Target, an XRE family transcriptional regulator from Paenibacillaceae: MAKRRFVTNIQEVRKERGMTQQEVGQGFRKPVDITMISRWERGVVRPTATNLLELARVLKINPAKLHFVEDRQDSL

Starting binder, a 121-residue nanobody (VHH): QVQLQESGGGLVQAGGSLRLSCAASRSISILLKNNWYRQPPGMQRELVATIGILGNTKYADSVKGRFTISRDRARNTVYLQMNSLKPEDTGVYYCNARYINISRRSRVDYWGQGTQVTVSS

The two are predicted to dock like this:
Amino acid sequence: MAKRRFVTNIQEVRKERGMTQQEVGQGFRKPVDITMISRWERGVVRPTATNLLELARVLKINPAKLHFVEDRQDSL
Amino acid sequence: QVQLQESGGGLVQAGGSLRLSCAASRSISILLKNNWYRQPPGMQRELVATIGILGNTKYADSVKGRFTISRDRARNTVYLQMNSLKPEDTGVYYCNARYINISRRSRVDYWGQGTQVTVSS
Repeated sequence: MAKRRFVTNIQEVRKERGMTQQEVGQGFRKPVDITMISRWERGVVRPTATNLLELARVLKINPAKLHFVEDRQDSL
Repeated sequence: QVQLQESGGGLVQAGGSLRLSCAASRSISILLKNNWYRQPPGMQRELVATIGILGNTKYADSVKGRFTISRDRARNTVYLQMNSLKPEDTGVYYCNARYINISRRSRVDYWGQGTQVTVSS
């Protein structure tokens, strides 16, 4: 598996809403492909600010409660 | 580090009520969900109730309509209100919190030590 860049709570929020990844992507004003939703949830890439606001709107959550914790590895 | 402590268990007659509490030692800023599990005598631990990030709740079929999970964020406490108790509800009840640990960059579960609930007929 590719190394995860972020840890995020998007998947938990989506599942709590009872939505599929496809449903989330289709909720965007310009639909987002299921592959991109998956990449955001797996923490491979962070959404742009515009996409983050849209994601929060679709998931009906305050954007400030969507978290992306960057993996900053301090290897010794 | 978060520590969880259950309280409110005890002996109660069938048809009675108990309220379990699960107090966290500190606020959990990236909480994902809270759960209550129970372990009946001689059986495996089973999920009883869940409350998520949004406050949505889910219950095991065996407790729907009788049990209510709730959360008080100000007190860092999760509750399980158990009404119309049956002998089958007897077991050790455990609370669980899942959250994102910022420094470890991972999802982490914390468990309480458990509180005994005994429902006599």

The site took in a helical face of the target (Glu12, Val13, Glu16, Arg17), strand residues Val7, Thr8, Val69 and Glu70, and loop residues Arg4, Asn9, Ile61, His67, Asp71 and Arg72. At the start, the nanobody's CDR2 lay against the helix, CDR1 touched Asn9, Glu12 and His67, and CDR3 ran along Val7 to Asn9 and reached Glu12 and Asp71. Numbering is sequential along each chain, not by an antibody scheme, and every substitution is in the nanobody. All structures and outcomes here came from computational prediction, with nothing measured at the bench.

The first design combined Gly52Ser and Gly55Arg in CDR2. Gly52 only grazed the target's Glu16, while Gly55 hydrogen bonded to it through the backbone. The pair came out far behind the starting nanobody in the prediction, with no reliable pose. Glycine fits tight spaces and allows backbone angles that other residues resist, so either substitution may have distorted the loop.

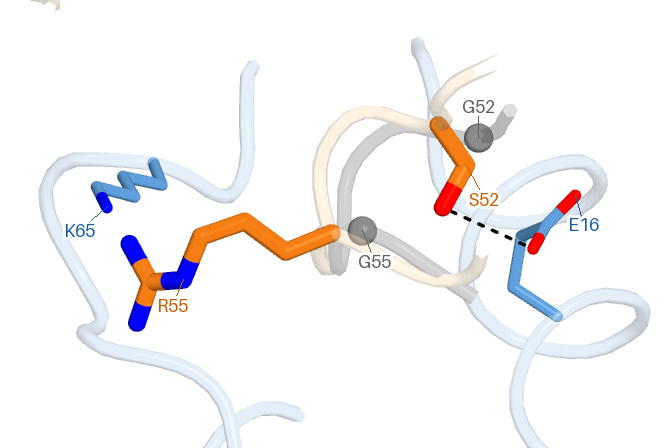
Gly52Ser and Gly55Arg near the target's Glu16 and Lys65, with old side chains in gray, new ones in orange and target residues in blue. Each close-up shows one of several predicted models, with close polar atoms joined by dashes; the description keeps to bonds found in a majority of the models.

Next came Ser29Phe in CDR1 with Leu54Phe in CDR2. Ser29 brushed the target's His67. Leu54 sat against Val13, Glu16, Arg17 and Ile61, and its backbone hydrogen bonded to Glu16. In the prediction this design fell far behind the start, and no convincing complex emerged. A rigid ring may not fit where leucine did, although the added bulk at position 29 could also be responsible.

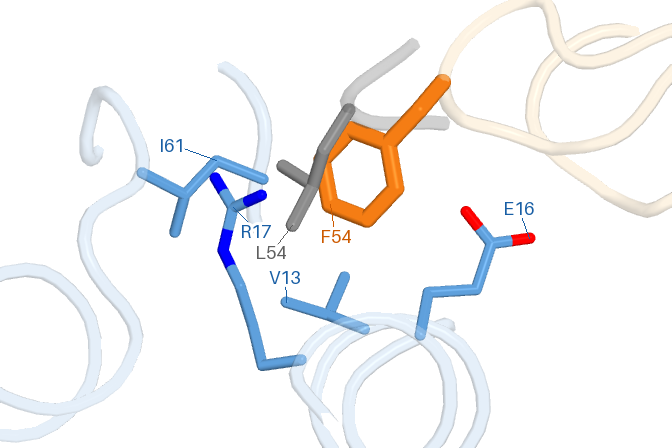
Leu54Phe with the target's Val13, Glu16, Arg17 and Ile61.

Ile28Asn was then paired with Asn56Thr. Ile28, in CDR1, had no lasting contact with the target. Asn56, in CDR2, lay against the target's Glu16, bonding to it through its own backbone and also reaching the glutamate's backbone. This design came out ahead in the prediction, and both substitutions went into the current lead. Asn28 stayed off the target. Thr56 kept the packing and its backbone bond, while its hydroxyl now bonded to the Glu16 side chain. A hydroxyl suits a carboxylate, but the gain could also have come from a change in loop shape at either position.

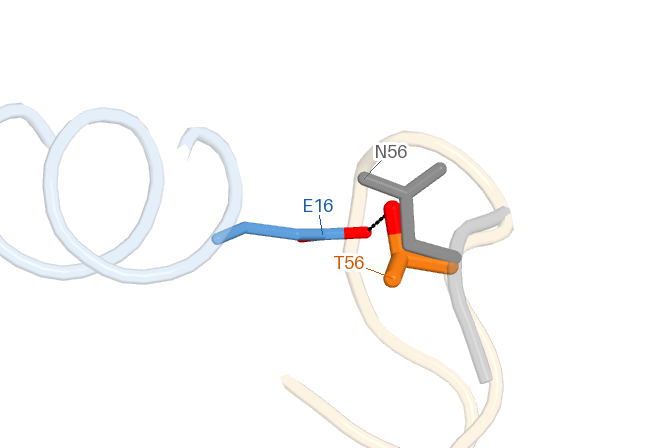
Asn56Thr beside the target's Glu16.

Another design brought together Gly52Lys and, in CDR3, Arg107Asn. Gly52 had only its light touch on the target's Glu16. Arg107 formed a salt bridge with Glu12 and a hydrogen bond to the Thr8 backbone, though it also sat near the like-charged Arg4. The prediction put this design far behind the current lead. Lys52 rested against Glu16, but Asn107 made no stable contact. The nanobody's Leu32 lost Asn9, and its Ile100 lost both Thr8 and Asn9, despite new contacts from Ile30 to Asn9 and Arg73 to Lys65. Asparagine is short and neutral, so the missing salt bridge is a plausible cause, alongside crowding at position 52.

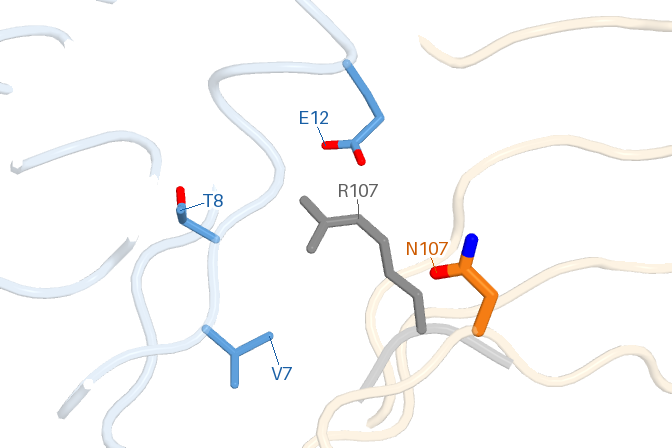
Arg107Asn with the target's Val7, Thr8 and Glu12.

Gly52Tyr and Leu54Lys both fell in CDR2, where Gly52 skimmed the target's Glu16 and Leu54 nestled against Glu16, Arg17 and Ile61. Together they came out far behind in the prediction, without a dependable pose. Lysine would put a positive charge beside Arg17 and the nonpolar Ile61, and tyrosine needs far more room than glycine. Either could have disrupted the fit.

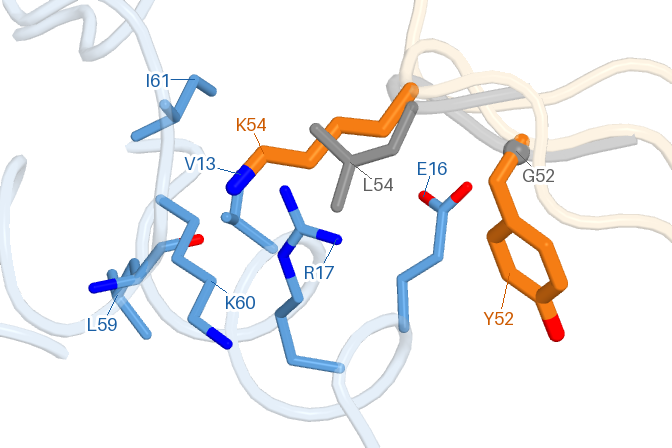
Leu54Lys and Gly52Tyr laid onto the earlier pose, near the target's Val13, Glu16, Arg17 and Ile61.

Gly52Asp was tried with Arg105Tyr. Gly52 lay at the edge of the target's Glu16, while Arg105, in CDR3, leaned on Asp71 and made a backbone hydrogen bond to Arg4. The design finished far behind the current lead in the prediction and could not be placed with confidence. Aspartate would bring a negative charge close to Glu16, and tyrosine would remove a positive one from beside Asp71, so both may have worsened the charge match.

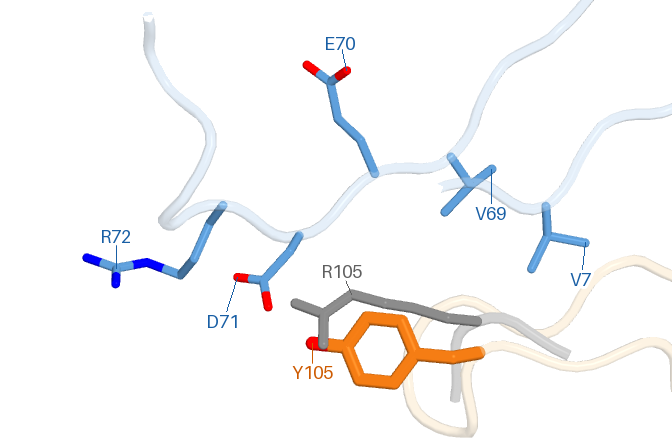
Arg105Tyr laid onto the earlier pose, with the target's Val7 and Val69 through Arg72.

Gly52Asp also appeared with Leu54Ile, again replacing the glycine next to the target's Glu16 and the leucine against Glu16, Arg17 and Ile61. This combination landed far behind in the prediction, with no trustworthy pose. Isoleucine is as hydrophobic as leucine, but it branches closer to the backbone and might sit differently. The aspartate alone could also explain the result.

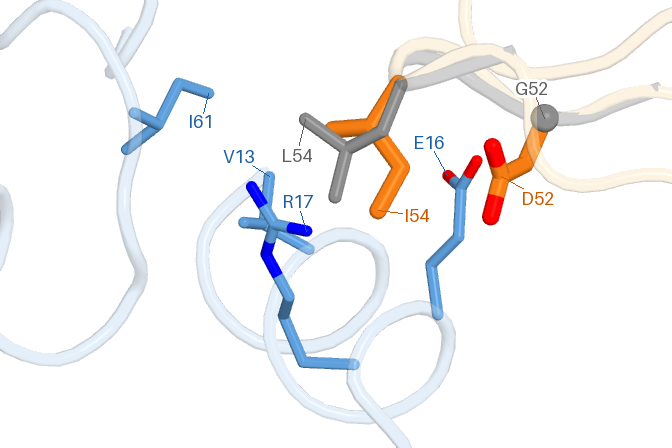
Leu54Ile and Gly52Asp laid onto the earlier pose, near the target's Val13, Glu16, Arg17 and Ile61.

The following design carried Asn34Asp in CDR1 and Tyr99Arg in CDR3. Neither original residue touched the target consistently. The pair came out ahead in the prediction and became part of the current lead. The new residues stayed off the target too, but the nanobody's Arg105 gained a hydrogen bond to the Glu70 backbone, and its Ile100 let go of Asn9. An indirect effect on how the loops sit is possible, though the contacts do not really explain the gain.

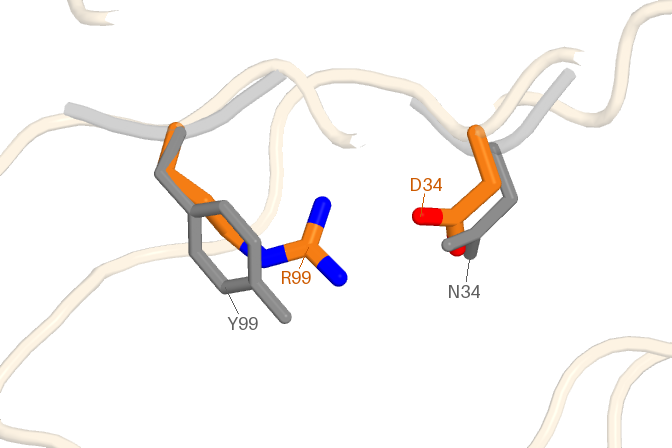
Asn34Asp and Tyr99Arg, with no target residue close enough to be drawn.

Ile53Lys was combined with Arg107Asn. Ile53, in CDR2, bonded to the target's Glu16 through its backbone, and Arg107 held Glu12 and the Thr8 backbone. In the prediction the design trailed far behind the current lead, and its placement was uncertain. Both designs containing Asn107 had now fared badly, which suggests that the link to Glu12 mattered, although Lys53 may have done harm of its own.

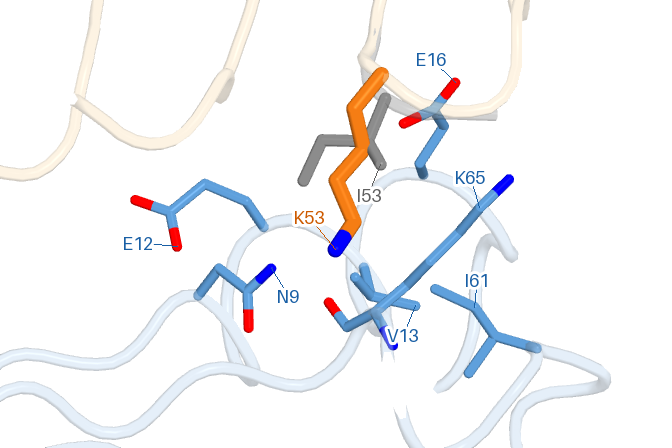
Ile53Lys laid onto the earlier pose, among the target's Asn9, Glu12, Val13, Glu16, Ile61 and Lys65.

Ile30Asn and Arg105Ile came next. Ile30, in CDR1, rested on the target's His67. Arg105 by now stretched along Val69, Glu70, Asp71 and Arg72, with its bond to the Glu70 backbone. The prediction placed the pair far behind. Asn30 hardly reached His67, while Ile105 lay against Val7, Glu70 and Asp71 and made a backbone bond to Arg5. The nanobody also gained a backbone bond from Ser29 to His67 and a contact from Ile53 to Asn9. These apparently did not make up for weaker packing on the histidine, the loss of a positive charge beside two acidic residues, or both.

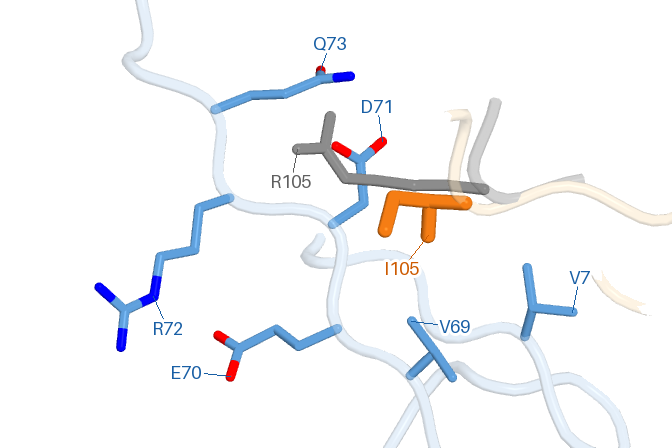
Arg105Ile with the target's Val7 and Val69 through Gln73.

Thr56Val was paired with Ile102Leu. Thr56 bonded to the target's Glu16 through both hydroxyl and backbone, and Ile102, in CDR3, touched Val69. The design came out about level in the prediction, so the current lead stayed. Val56 kept the packing and backbone bond, and Leu102 still met Val69. Elsewhere in the nanobody, Ile53 picked up Asn9 and Arg105 lost Asp71. Valine is close to threonine in shape but has no hydroxyl, so that side-chain bond was probably dispensable.

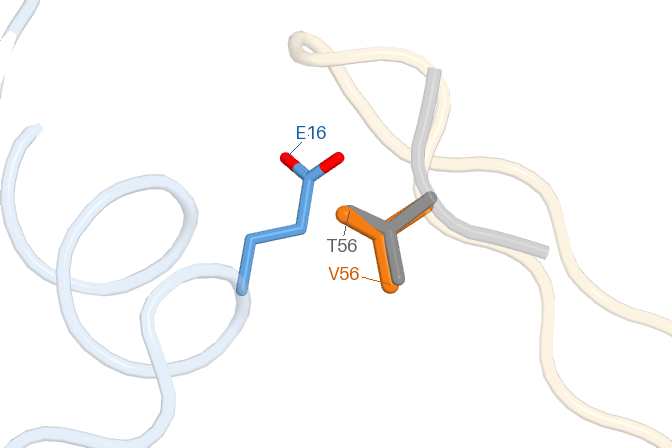
Thr56Val beside the target's Glu16.

Leu32Glu in CDR1 went in with Ile100Val in CDR3. Leu32 lay against the target's Asn9 and Glu12, and Ile100 covered Val7, Thr8 and Val69. This design came out far behind the current lead in the prediction. Glu32 only skimmed Thr8 and Asn9, and Val100 kept the two valines but lost Thr8. The nanobody's Ile102 also left Val69, while its Ile53 gained Asn9. Repulsion from Glu12 and thinner hydrophobic cover over the strands are both reasonable explanations.

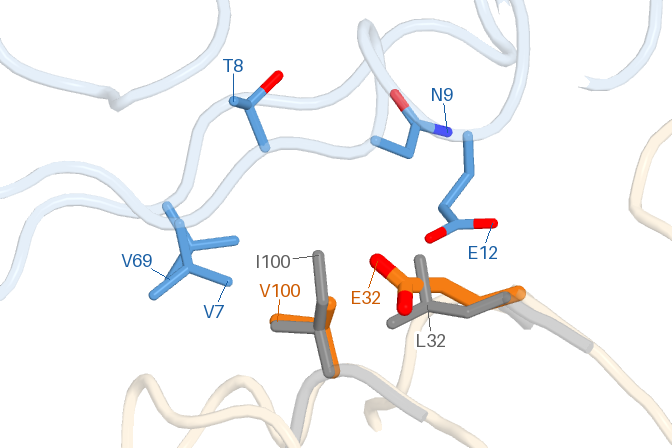
Ile100Val and Leu32Glu with the target's Val7, Thr8, Asn9, Glu12 and Val69.

Asn101Asp and Arg107Lys both changed CDR3. Asn101 had no regular partner on the target, and Arg107 still bound Glu12 and Thr8 while sitting near Arg4. The prediction put this design ahead, and both substitutions were carried forward. Lys107 preserved the salt bridge and the Thr8 backbone bond, added packing on Val7, and no longer sat close to Arg4. Asp101 stayed off the target, while the nanobody's Arg105 left Val69 and moved its hydrogen bond from the Glu70 backbone to that of Arg72. Keeping the attraction with less repulsion may be the reason, though Asp101 could have contributed.

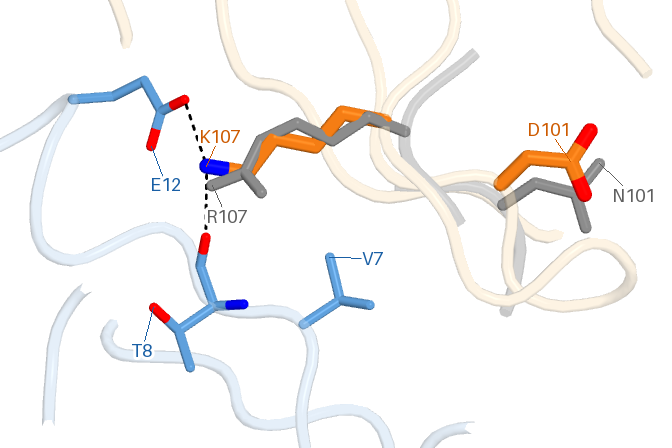
Arg107Lys and Asn101Asp with the target's Val7, Thr8 and Glu12.

Gly52Arg was tested with Ile100Asn, replacing the glycine that grazed the target's Glu16 and the isoleucine over Val7, Thr8 and Val69. The design came out behind in the prediction, and the pose shifted. Arg52 settled against Glu16. Asn100 touched Val7 and bonded to the Thr8 backbone but lost Val69, and the nanobody's Ile30 moved onto Val7, Asn9 and Val69. Its Lys107 lost Val7 and Thr8, and its Arg105 lost the bond to Arg72. Extra bulk in CDR2 or a polar residue on the valine patch may have pushed the loops out of place.

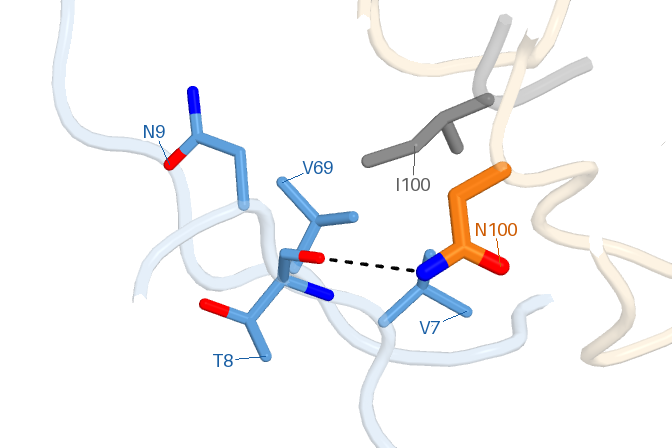
Ile100Asn with the target's Val7, Thr8, Asn9 and Val69.

Thr56Lys and Arg105Lys were made together. Thr56 was bonded to the target's Glu16, and Arg105 touched Asp71 and bonded to the Arg72 backbone. In the prediction the pair ran roughly even with the current lead and was not kept. Lys56 retained the packing and backbone bond at Glu16 without forming a salt bridge. Lys105 stayed on Asp71 and made a backbone bond to Arg4. Position 56 again seemed to work mainly through its backbone, and lysine appeared an adequate stand-in at 105.

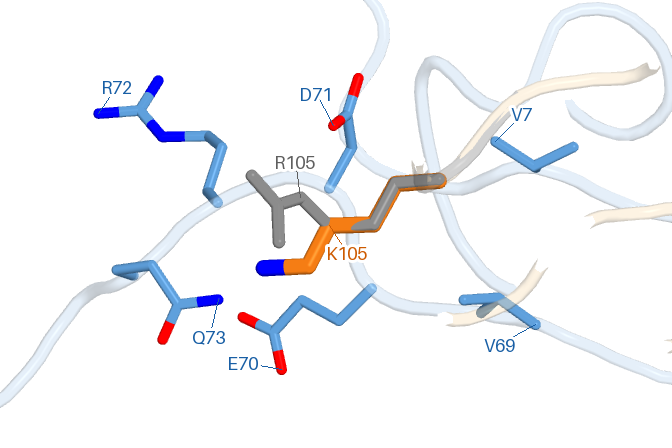
Arg105Lys with the target's Val7 and Val69 through Gln73.

Ile53Ser was combined with Ile102Leu. Ile53 gave a backbone bond to the target's Glu16, and Ile102 rested on Val69. The design came out neither clearly ahead nor behind in the prediction, leaving the current lead unchanged. Both contacts survived, although the nanobody's Arg105 lost its bond to Arg72. A backbone bond needs no particular side chain, which probably explains why serine was tolerated.

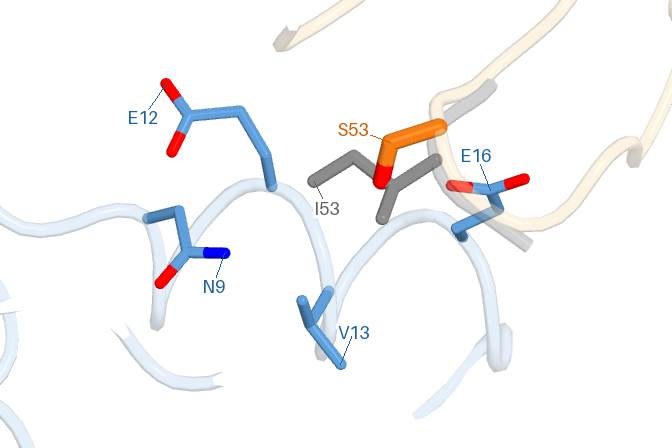
Ile53Ser near the target's Asn9, Glu12, Val13 and Glu16.

The best design overall carried Ile28Asn, Asn34Asp, Asn56Thr, Tyr99Arg, Asn101Asp and Arg107Lys. It came out far ahead of the start in the prediction, with a confidently modelled interface.

Its sequence: QVQLQESGGGLVQAGGSLRLSCAASRSNSILLKDNWYRQPPGMQRELVATIGILGTTKYADSVKGRFTISRDRARNTVYLQMNSLKPEDTGVYYCNARRIDISRRSKVDYWGQGTQVTVSS

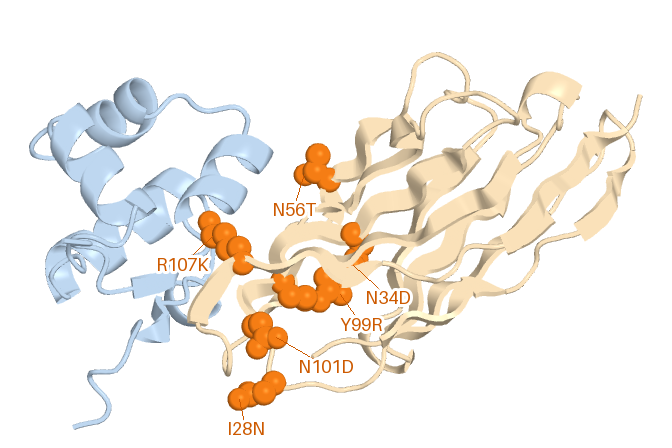
The whole final complex, with the target in pale blue, the nanobody in pale orange and side chains that differ from the start as orange spheres.

Since substitutions always came in pairs, preferences at single positions remain inferences. The predictions favor a CDR2 whose backbone, from position 53 through 56, hydrogen bonds to the target's Glu16, with glycines at 52 and 55 and leucine at 54 against Arg17 and Ile61. The side chains at 53 and 56 had more freedom. They also favor hydrophobic cover from the nanobody's Ile30 on His67, Leu32 on Asn9 and Glu12, Ile100 on Val7, Thr8 and Val69, and isoleucine or leucine at 102 on Val69. Long, positive side chains suited position 105 beside Asp71 and position 107 beside Glu12, where the best design used lysine. On this evidence, the things to avoid are replacing the CDR2 glycines or Leu54, placing acidic residues next to Glu12 or Glu16, shrinking the hydrophobic contacts or making them polar, and removing the charge at 105 or 107.